Side-chain changes in a nanobody against a Bacteroidota zinc ribbon protein

The target was a putative zinc ribbon domain-containing protein from Bacteroidota.

Target sequence: MENQSKICQSCGMPLDKDPNKGGTNADNSKSDKYCSFCFKDGVFFDEGISLKEKIEKNILIAVERMNIPESQARQMAESILPNLERWKQ

Starting nanobody (VHH), numbered sequentially along the chain: QLQLQESGPGLVKPSETLSLTCTVSGGSDSYPFYYSSWIRQPPGKGLEWIGHILHNGDTNYNPSLENRVTISVDTSKNQFSLKLSSVTAADTAVYYCAREDVFPFPGMSLVYRGQGTLVTVSS

Predicted complex (target, then binder):
């Protein structure tokens, strides 16, 4: 059965929403973990950002651009982002 | 609200390069989760996707056109461009630029499209 629930391990975006079907590794091969909005040539667009900063940016976008209540946006970001591979040790 | 406007010559001679520019206005460029596309509609036919470019410069093109198409972005001018080389009468169409902003939570998008510009390929 085809599984379409995979998400970017950096930002949480559903990978089926990525028109390029993945970012690129340093050797130009496709990443199977990170979307093309986050990851190119083996480097994250927002390299150096902390998990806390990433959470707050996602909350701000959801509130400001999508008109989602702050508490709901925070619950979503805080339940998803810390569990993604990019943010684990 | 973002607004998109196509510009460029409406008449192109066969074998030459069709060149169009899309100017994006009315918004902030700080949001990185978007891609910009070119689409065309030949007379009496359906829409044909030409290709797209992400903010980071990654491109993807329609395989039937990829040998002749280049899409590029100029962020300093809030513009992205289409070049289609070696045109023939089959390339006569209304050309549209579009932009899709993608939001990871809850996985939604907003689509913006220009009004379209007719490009005729004729001697």
């Amino acid at each position: 059965m085809e599984n379409q629930s995979k998400i970017c391990q950096s930002c949480g975006m559903p990978l089926d929403k990525d028109p390029n079907k993945g970012g690129t590794n340093a050797d130009n091969s496709k990443s199977d973990k990170y979307c093309s909005f986050c990851f190119k040539d083996g480097v994250f667009f927002d390299e150096g950002i902390s998990l806390k900063e990433k959470i707050e940016k996602n909350i701000l976008i959801a509130v400001e651009r999508m008109n989602i209540p702050e508490s709901q946006a925070r619950q979503m970001a805080e339940s998803i982002l810390p569990n993604l591979e990019r943010w684990k040790q | 609200q973002l607004q998109l406007q196509e510009s460029g010559p409406g008449l192109v001679k066969p074998s030459e390069t069709l060149s169009l520019t899309c100017t994006v206005s009315g918004g902030s460029d700080s949001y990185p989760f978007y891609y910009s596309s070119w689409i065309r509609q030949p007379p009496g036919k359906g829409l044909e996707w030409i290709g797209h470019i992400l903010h980071n410069g990654d491109t993807n093109y329609n395989p039937s056109l990829e040998n002749r198409v280049t899409i590029s972005v100029d962020t300093s001018k809030n513009q992205f461009s289409l070049k289609l080389s070696s045109v023939t009468a089959a390339d006569t169409a209304v050309y549209y630029c579009a932009r899709e902003d993608v939001f990871p939570f809850p996985g939604m998008s907003l689509v913006y499209r220009g009004q379209g510009t007719l490009v005729t390929v004729s001697s």

Every structure and binding outcome described here was computed rather than measured.

The first mutant combined Y31F, Y35F, D101K and V102I, and was predicted to destabilize binding. In the starting binder, Tyr31 and Tyr35 of CDR1 lay against target Ile61 and Pro19, respectively. In CDR3, Val102 met target Met13 and Asp101 formed a salt bridge with target Arg65. The mutant could not be placed reliably on the target. Repulsion between the new lysine and that arginine was a plausible cause, but it was not tested alone.

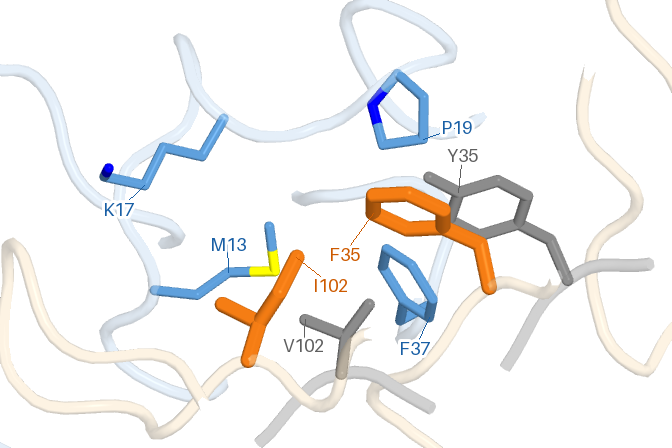
V102I and Y35F near target Met13, Lys17, Pro19 and Phe37, with old side chains in gray, new ones in orange and target residues in blue. In every panel, a dashed line is a polar contact in that particular model; the text goes by what most predictions agree on, which may be fewer bonds.

Versus the starting design, the F105L mutant was predicted to be much the stronger binder. Phe105 in CDR3 had contacted target Asn58, Met76, Ile80 and Leu81, whereas leucine kept only Ile80 and Leu81. Elsewhere, binder Pro106 reached target Met76, and target Arg65 gained a salt bridge from binder Asp29 and a hydrogen bond from binder Tyr112. The smaller hydrophobic side chain may have let the loop settle better against the target's helices. F105L was carried forward.

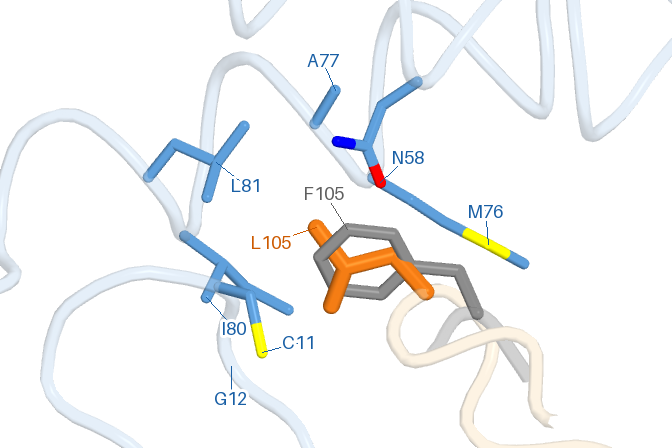
F105L among target Asn58, Met76, Ile80 and Leu81.

Following N56T, E100A, L105F and L110Y, the target was expected to be bound less well than by the best design so far. Thr56 in CDR2 exchanged target Lys40 for Phe37 and Phe45, while binder Ala100 and Tyr110 made no lasting contact. The restored Phe105 regained its wider footprint, but binder Pro106 lost target Ile68 and Met76. This agreed with the earlier preference for leucine, although the other changes may have contributed.

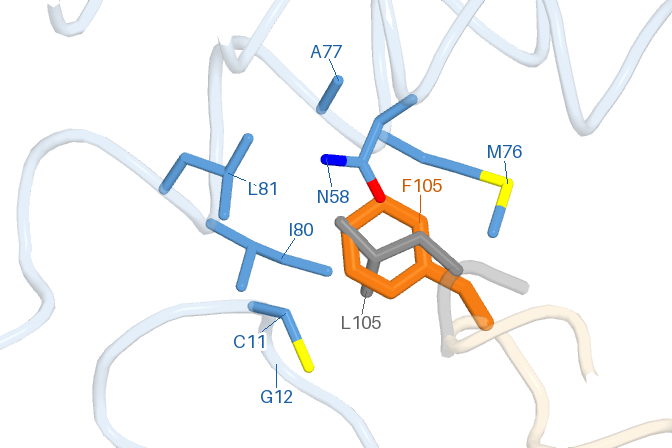
L105F among target Asn58, Met76, Ala77, Ile80 and Leu81.

The binder with L54F, D101K, L105I and P106G was a far weaker predicted hit than the best design so far. No dependable complex emerged. The changes disturbed binder Leu54 on target Pro19 and Phe37, the salt bridge to target Arg65, and the hydrophobic contacts of binder Leu105 and Pro106. Charge reversal and a more flexible loop were both possible causes.

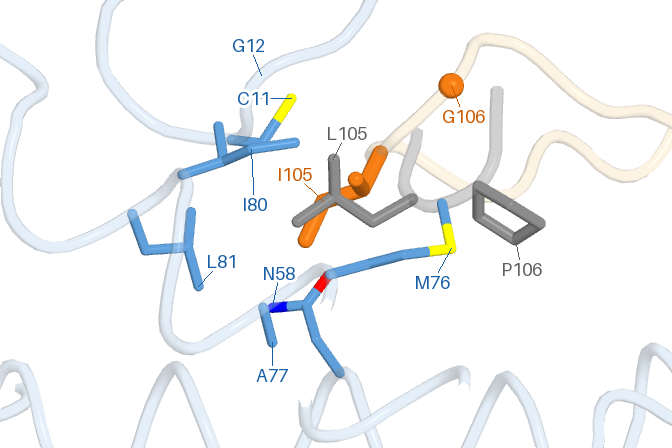
L105I and P106G near target Met76, Ile80 and Leu81.

The combination of L54D, D58N, V102I and F103S was computed to be destabilizing for binding. In CDR2, Asp54 traded nonpolar packing for a hydrogen bond to target Asn20, and Asn58 offered target Lys40 a hydrogen bond in place of a salt bridge. In CDR3, Ile102 added target Phe37, while Ser103 kept target Met66 but not Ile61 or Arg65. The net loss could not be assigned to any one change.

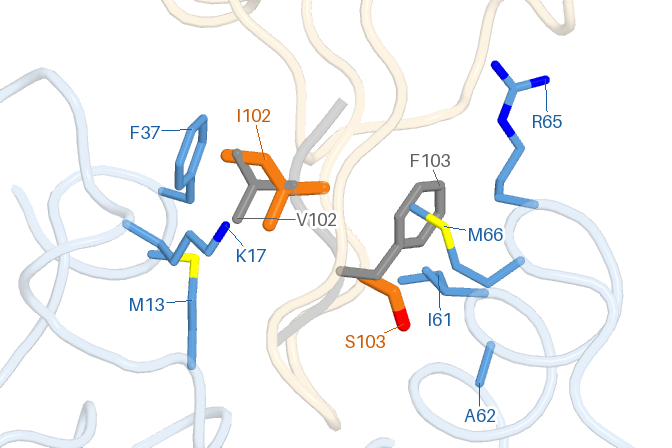
V102I and F103S near target Met13, Phe37, Ile61, Arg65 and Met66.

Against the best design so far, the D101E mutant was modelled as the weaker binder. Glutamate preserved the salt bridge to target Arg65, but binder Asp29 lost its own bridge to that residue, and binder His55 gained contact with target Phe37. Since the charge was unchanged, the longer side chain may have fitted less well beside the arginine.

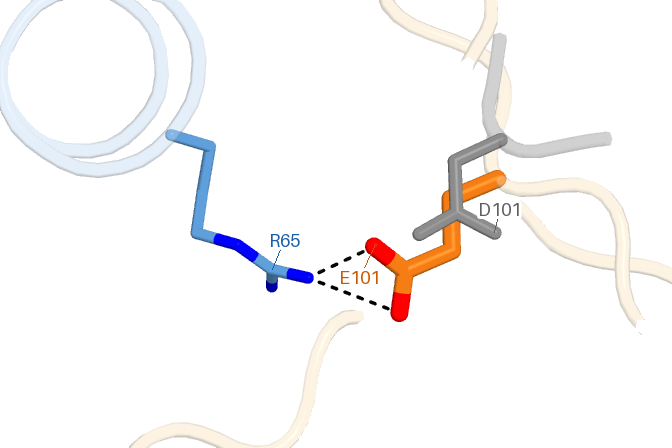
D101E beside target Arg65.

After F103Y, the target was predicted to be held less well than by the best design so far. Tyrosine touched the same target residues as phenylalanine, namely Ile61, Arg65 and Met66. However, binder His52 lost target Pro19, and binder Tyr112 lost its hydrogen bond to target Arg65. Accommodating the added hydroxyl may have shifted other parts of the interface.

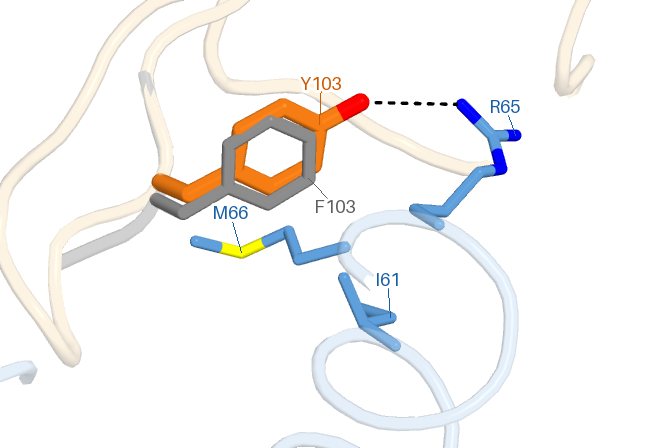
F103Y against target Ile61, Arg65 and Met66.

With F103M, the binder was a weaker computed hit than the best design so far. Methionine kept target Ile61 and Met66 and reached Asn58 and Ala62, but left Arg65, which also lost its bonds to binder Asp29 and Tyr112. The new packing along the helix apparently did not compensate for the looser hold on the arginine.

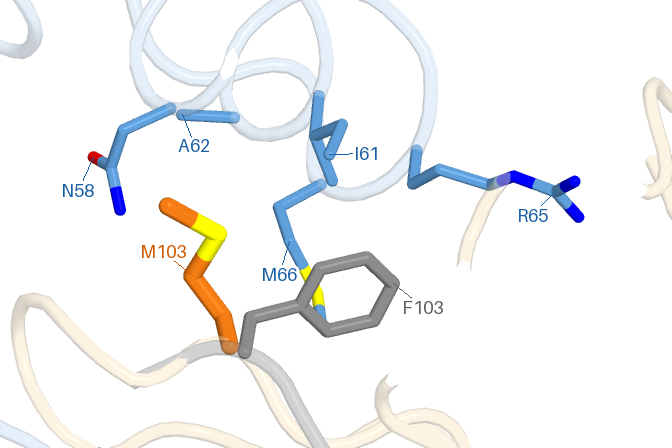
F103M among target Asn58, Ile61, Ala62, Arg65 and Met66.

Together, Y35N, F103L, S109R and Y112F were predicted to be strongly destabilizing for binding. The mutant had no trustworthy pose, so its contacts were unknown. Binder Tyr35 had rested on target Pro19 and Phe37, and Phe112 lacked the hydroxyl with which tyrosine could bond to target Arg65. Binder Arg109 also put a positive charge at a position near target Lys17. Any of these, or the leucine at binder position 103, could have mattered.

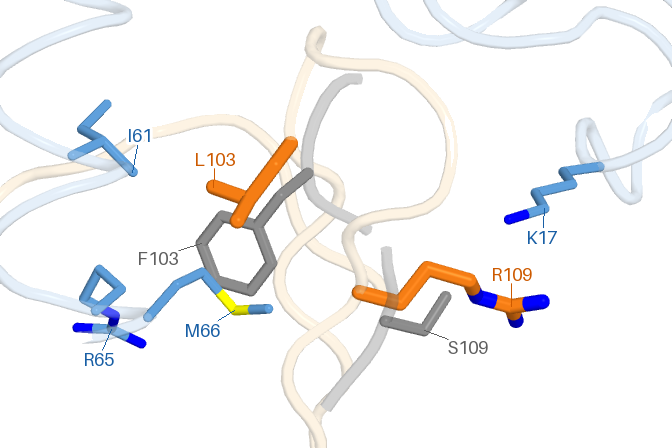
F103L and S109R near target Lys17, Ile61, Arg65 and Met66.

Compared with the best design so far, the mutant carrying L54D alone was expected to be the weaker binder. Leucine had covered target Pro19 and Phe37, whereas aspartate hydrogen-bonded to target Asn20. Binder His55 gained packing and a hydrogen bond with target Phe37, but binder Val102 lost target Met13. The result suggested that this nonpolar patch suited a hydrophobic partner better than a carboxylate, which is costly to remove from water.

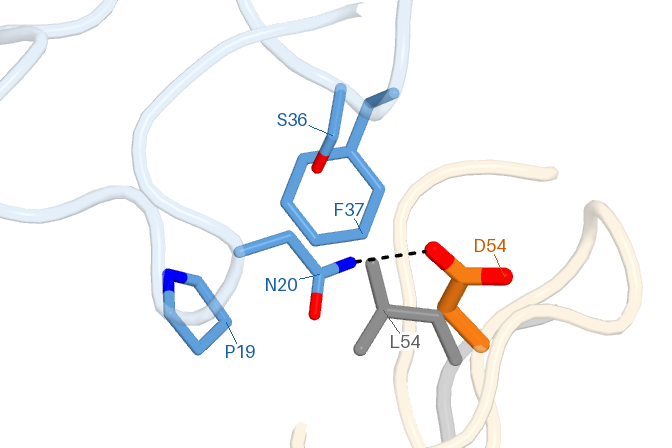
L54D near target Pro19, Asn20, Ser36 and Phe37.

Following Y34L, the modelled binding was far worse than that of the best design so far. Tyr34 in CDR1 had only grazed target Phe37, yet the mutant could not be positioned with confidence. The contacts did not explain so large a loss.

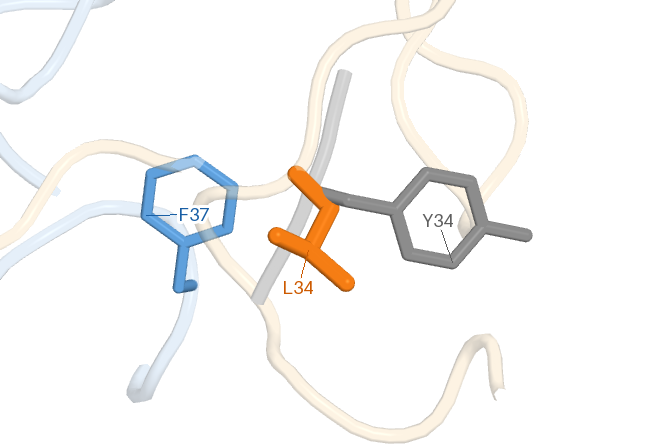
Y34L beside target Phe37, with the mutant overlaid on the earlier design's pose.

The binder with P32H was predicted to be a hit comparable to the best design so far. Histidine lay against target Phe45 as proline had. Binder Asp29 lost its salt bridge to target Arg65 at no evident cost, which suggested that this bridge was dispensable. The change was not retained.

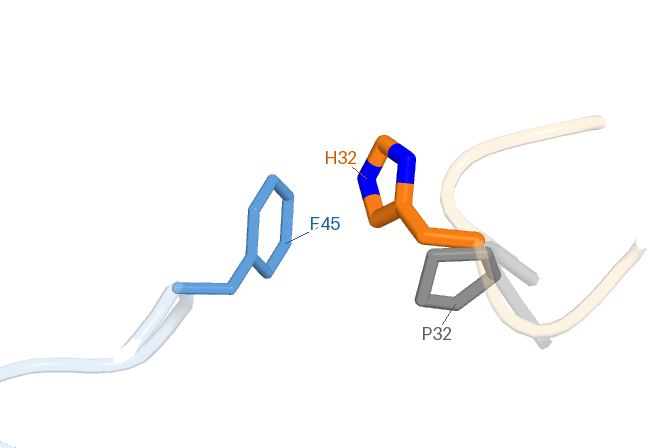
P32H beside target Phe45.

The set Y31F, F33A, N56D and P106Q was computed to destabilize binding. Binder Phe31 still met target Ile61, and binder Asp56 formed a salt bridge with target Lys40. Ala33 kept target Phe37 but lost Cys11 and Cys38, while Gln106 exchanged target Met76 for Met66. Removing the aromatic ring or the proline may have outweighed the new charge pair, though neither was isolated.

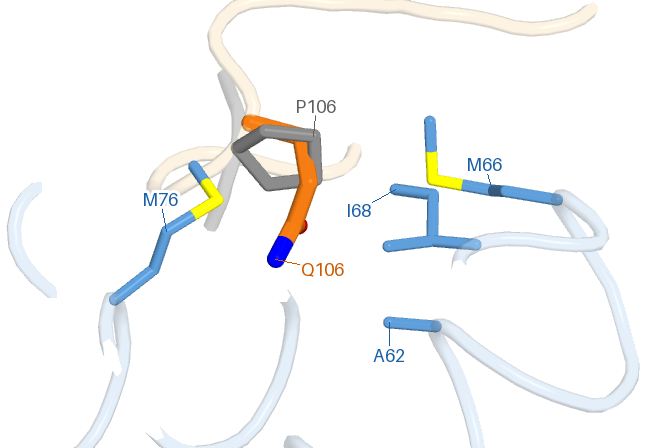
P106Q among target Ala62, Met66, Ile68 and Met76.

Versus the best design so far, the mutant with P32D, F33Y, Y34S and V102I was predicted to be the stronger binder. Tyr33 preserved the ring's packing on target Cys11, Phe37 and Cys38 and added a hydrogen bond to target Lys54. The larger Ile102 extended from target Met13 to Lys17 and Phe37, while binder Asp32 and Ser34 only brushed the target. Binder His52 gained a hydrogen bond to target Asn20, although binder Asp29 and Asn56 let go of target Arg65 and Lys40. Tyr33 and Ile102 offered plausible explanations, but the gain belonged to the set, and all four changes were carried forward with F105L.

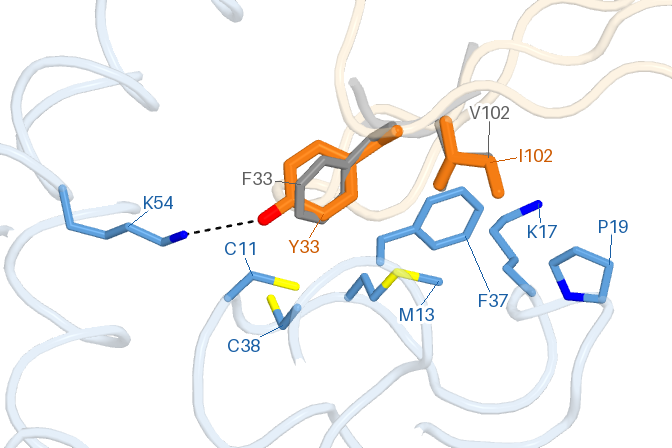
F33Y and V102I among target Cys11, Met13, Lys17, Phe37, Cys38 and Lys54.

After S34G, the target was expected to be bound about as well as by the best design so far. Serine and glycine both made only marginal contact with target Phe37, so the side chain seemed to contribute little in this design. Ser34 was kept.

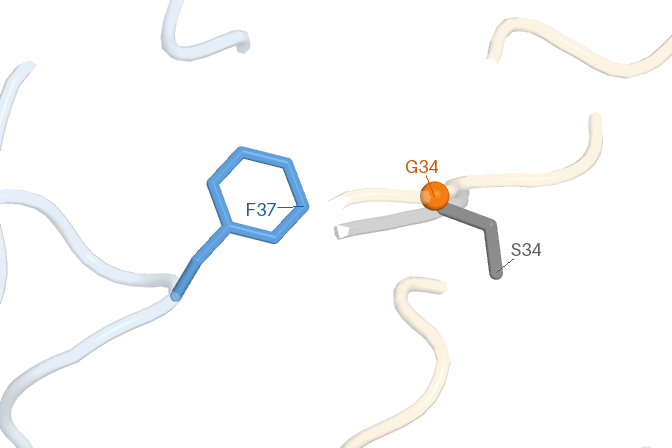
S34G beside target Phe37.

With F103S alone, the binder was a stronger predicted hit than the best design so far. Serine kept target Met66 and gave up the ring's contacts with Ile61 and Arg65. Target Arg65 now formed hydrogen bonds with binder Ser34 and the backbone of Asp32, and its salt bridge with binder Asp101 became a packing contact. Removing the ring may have made room for the arginine to reach CDR1. The same change had appeared in an earlier losing combination, but that mutant still had Tyr34 and included L54D, which was unfavorable by itself. F103S was carried forward.

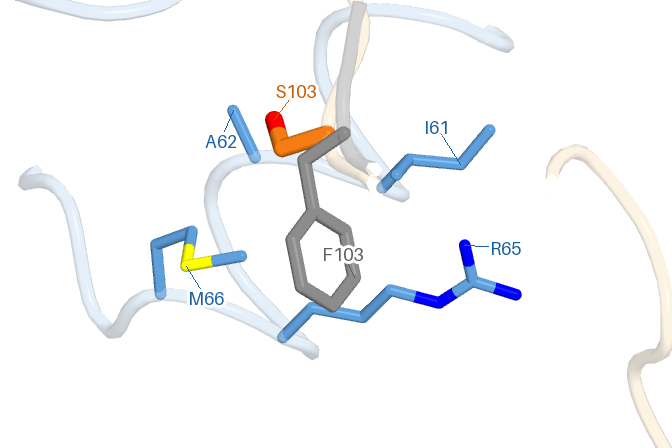
F103S near target Ile61, Ala62, Arg65 and Met66.

The reversion S34Y was modelled as destabilizing for binding. Tyrosine barely reached target Phe37 and lost the serine's hydrogen bond to target Arg65. That arginine also lost its contact with binder Asp101 and its bonds to the backbones of Asp32 and Ile102, and lay against binder Tyr31 instead. The bulky ring probably displaced it from its site between the loops.

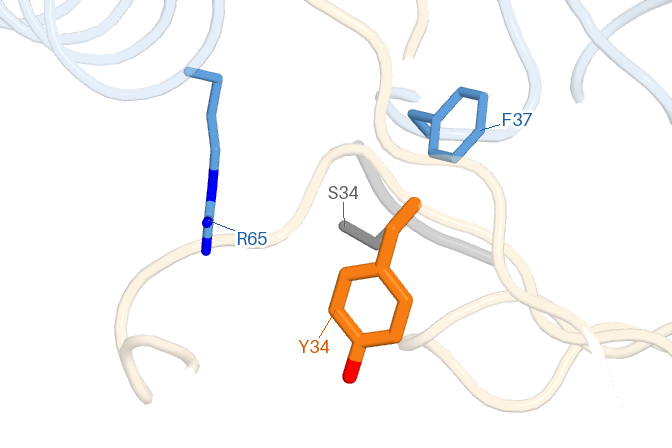
S34Y near target Phe37 and Arg65.

Relative to the best design so far, the mutant with S34V, D101E, I102N and S103M was computed to be much the weaker binder. Val34 could not make the serine's hydrogen bond to target Arg65, and Glu101 scarcely touched that residue. Asn102 lost target Phe37, while Met103 added target Ile61. Binder Tyr33 also lost target Cys38 and Lys54. The damage appeared to involve both polar and hydrophobic contacts, with no single change identifiable as the cause.

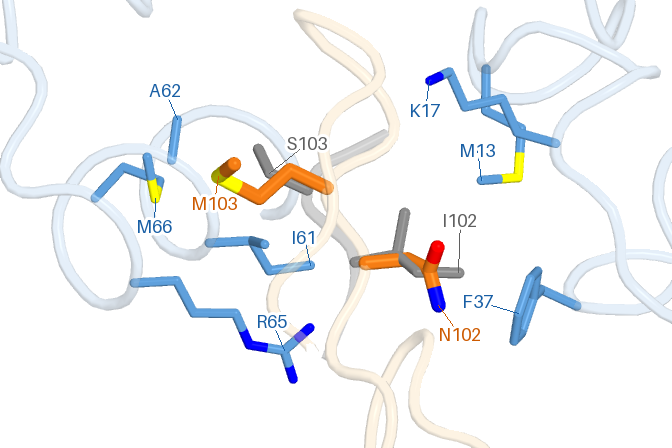
I102N and S103M near target Met13, Phe37, Ile61, Arg65 and Met66.

Following Y33D, Y35T, L54G and L110M, the target was predicted to be bound far less well than by the best design so far. No reliable placement was found. Binder Tyr33 had packed against target Cys11, Phe37, Cys38 and Ile61, and binder Tyr35, Leu54 and Leu110 had covered target Pro19, Phe37 and Met66, respectively. Stripping several large side chains at once probably removed too much of the packing surface.

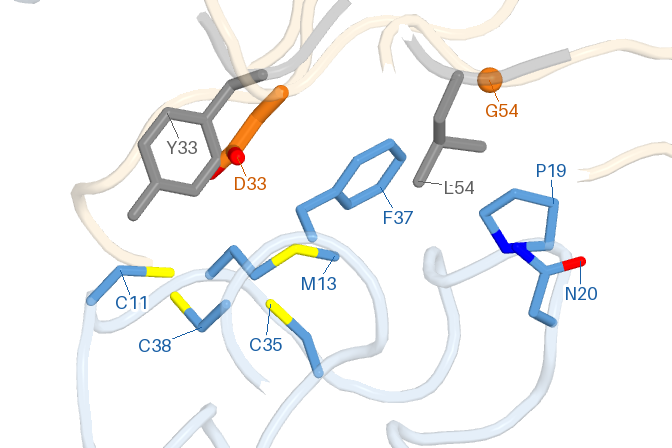
Y33D and L54G near target Cys11, Pro19, Phe37 and Cys38.

The best design overall carried P32D, F33Y, Y34S, V102I, F103S and F105L. Its interface was modelled with confidence, and it was predicted to bind far better than the starting nanobody.

Final sequence: QLQLQESGPGLVKPSETLSLTCTVSGGSDSYDYSYSSWIRQPPGKGLEWIGHILHNGDTNYNPSLENRVTISVDTSKNQFSLKLSSVTAADTAVYYCAREDISPLPGMSLVYRGQGTLVTVSS

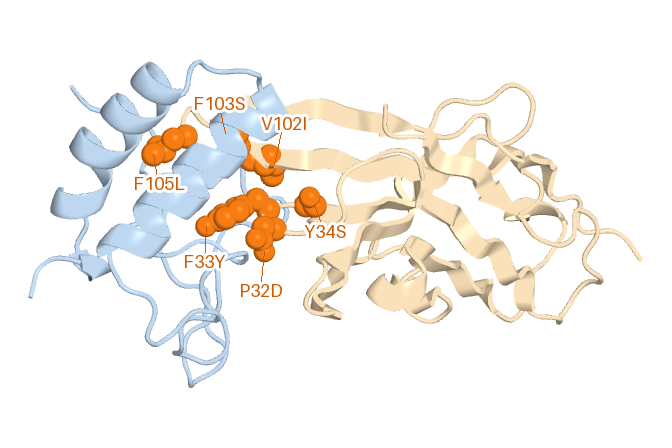
The whole final complex, with the target in pale blue, the binder in pale orange and the side chains that differ from the start as orange spheres.

Taken together, the predictions favored aromatic and aliphatic cover for the target's loops around Cys11, Met13, Pro19, Phe37 and Cys38. Binder Tyr33, Tyr35, Leu54, Ile102 and Pro104 supplied it, although among these only position 54 was tested alone. Against the target's helical Ile68, Met76, Ile80 and Leu81, the favored arrangement was leucine rather than phenylalanine at binder position 105, next to Pro106. The final model also paired binder Asp32 and Asp58 with target Lys57 and Lys40, and binder Tyr33 with target Lys54.

Around target Arg65, the predictions favored room and hydrogen bonding, provided by serines at binder positions 34 and 103 and the nearby backbone. Aspartate was preferred to glutamate at position 101. On the binder, the single changes to avoid were aspartate at 54, phenylalanine at 105, tyrosine or methionine at 103, and leucine or a restored tyrosine at 34. Lysine at 101, loss of the ring at 33 or 35, and replacement of Pro106 also looked unfavorable, but that evidence came only from combined changes.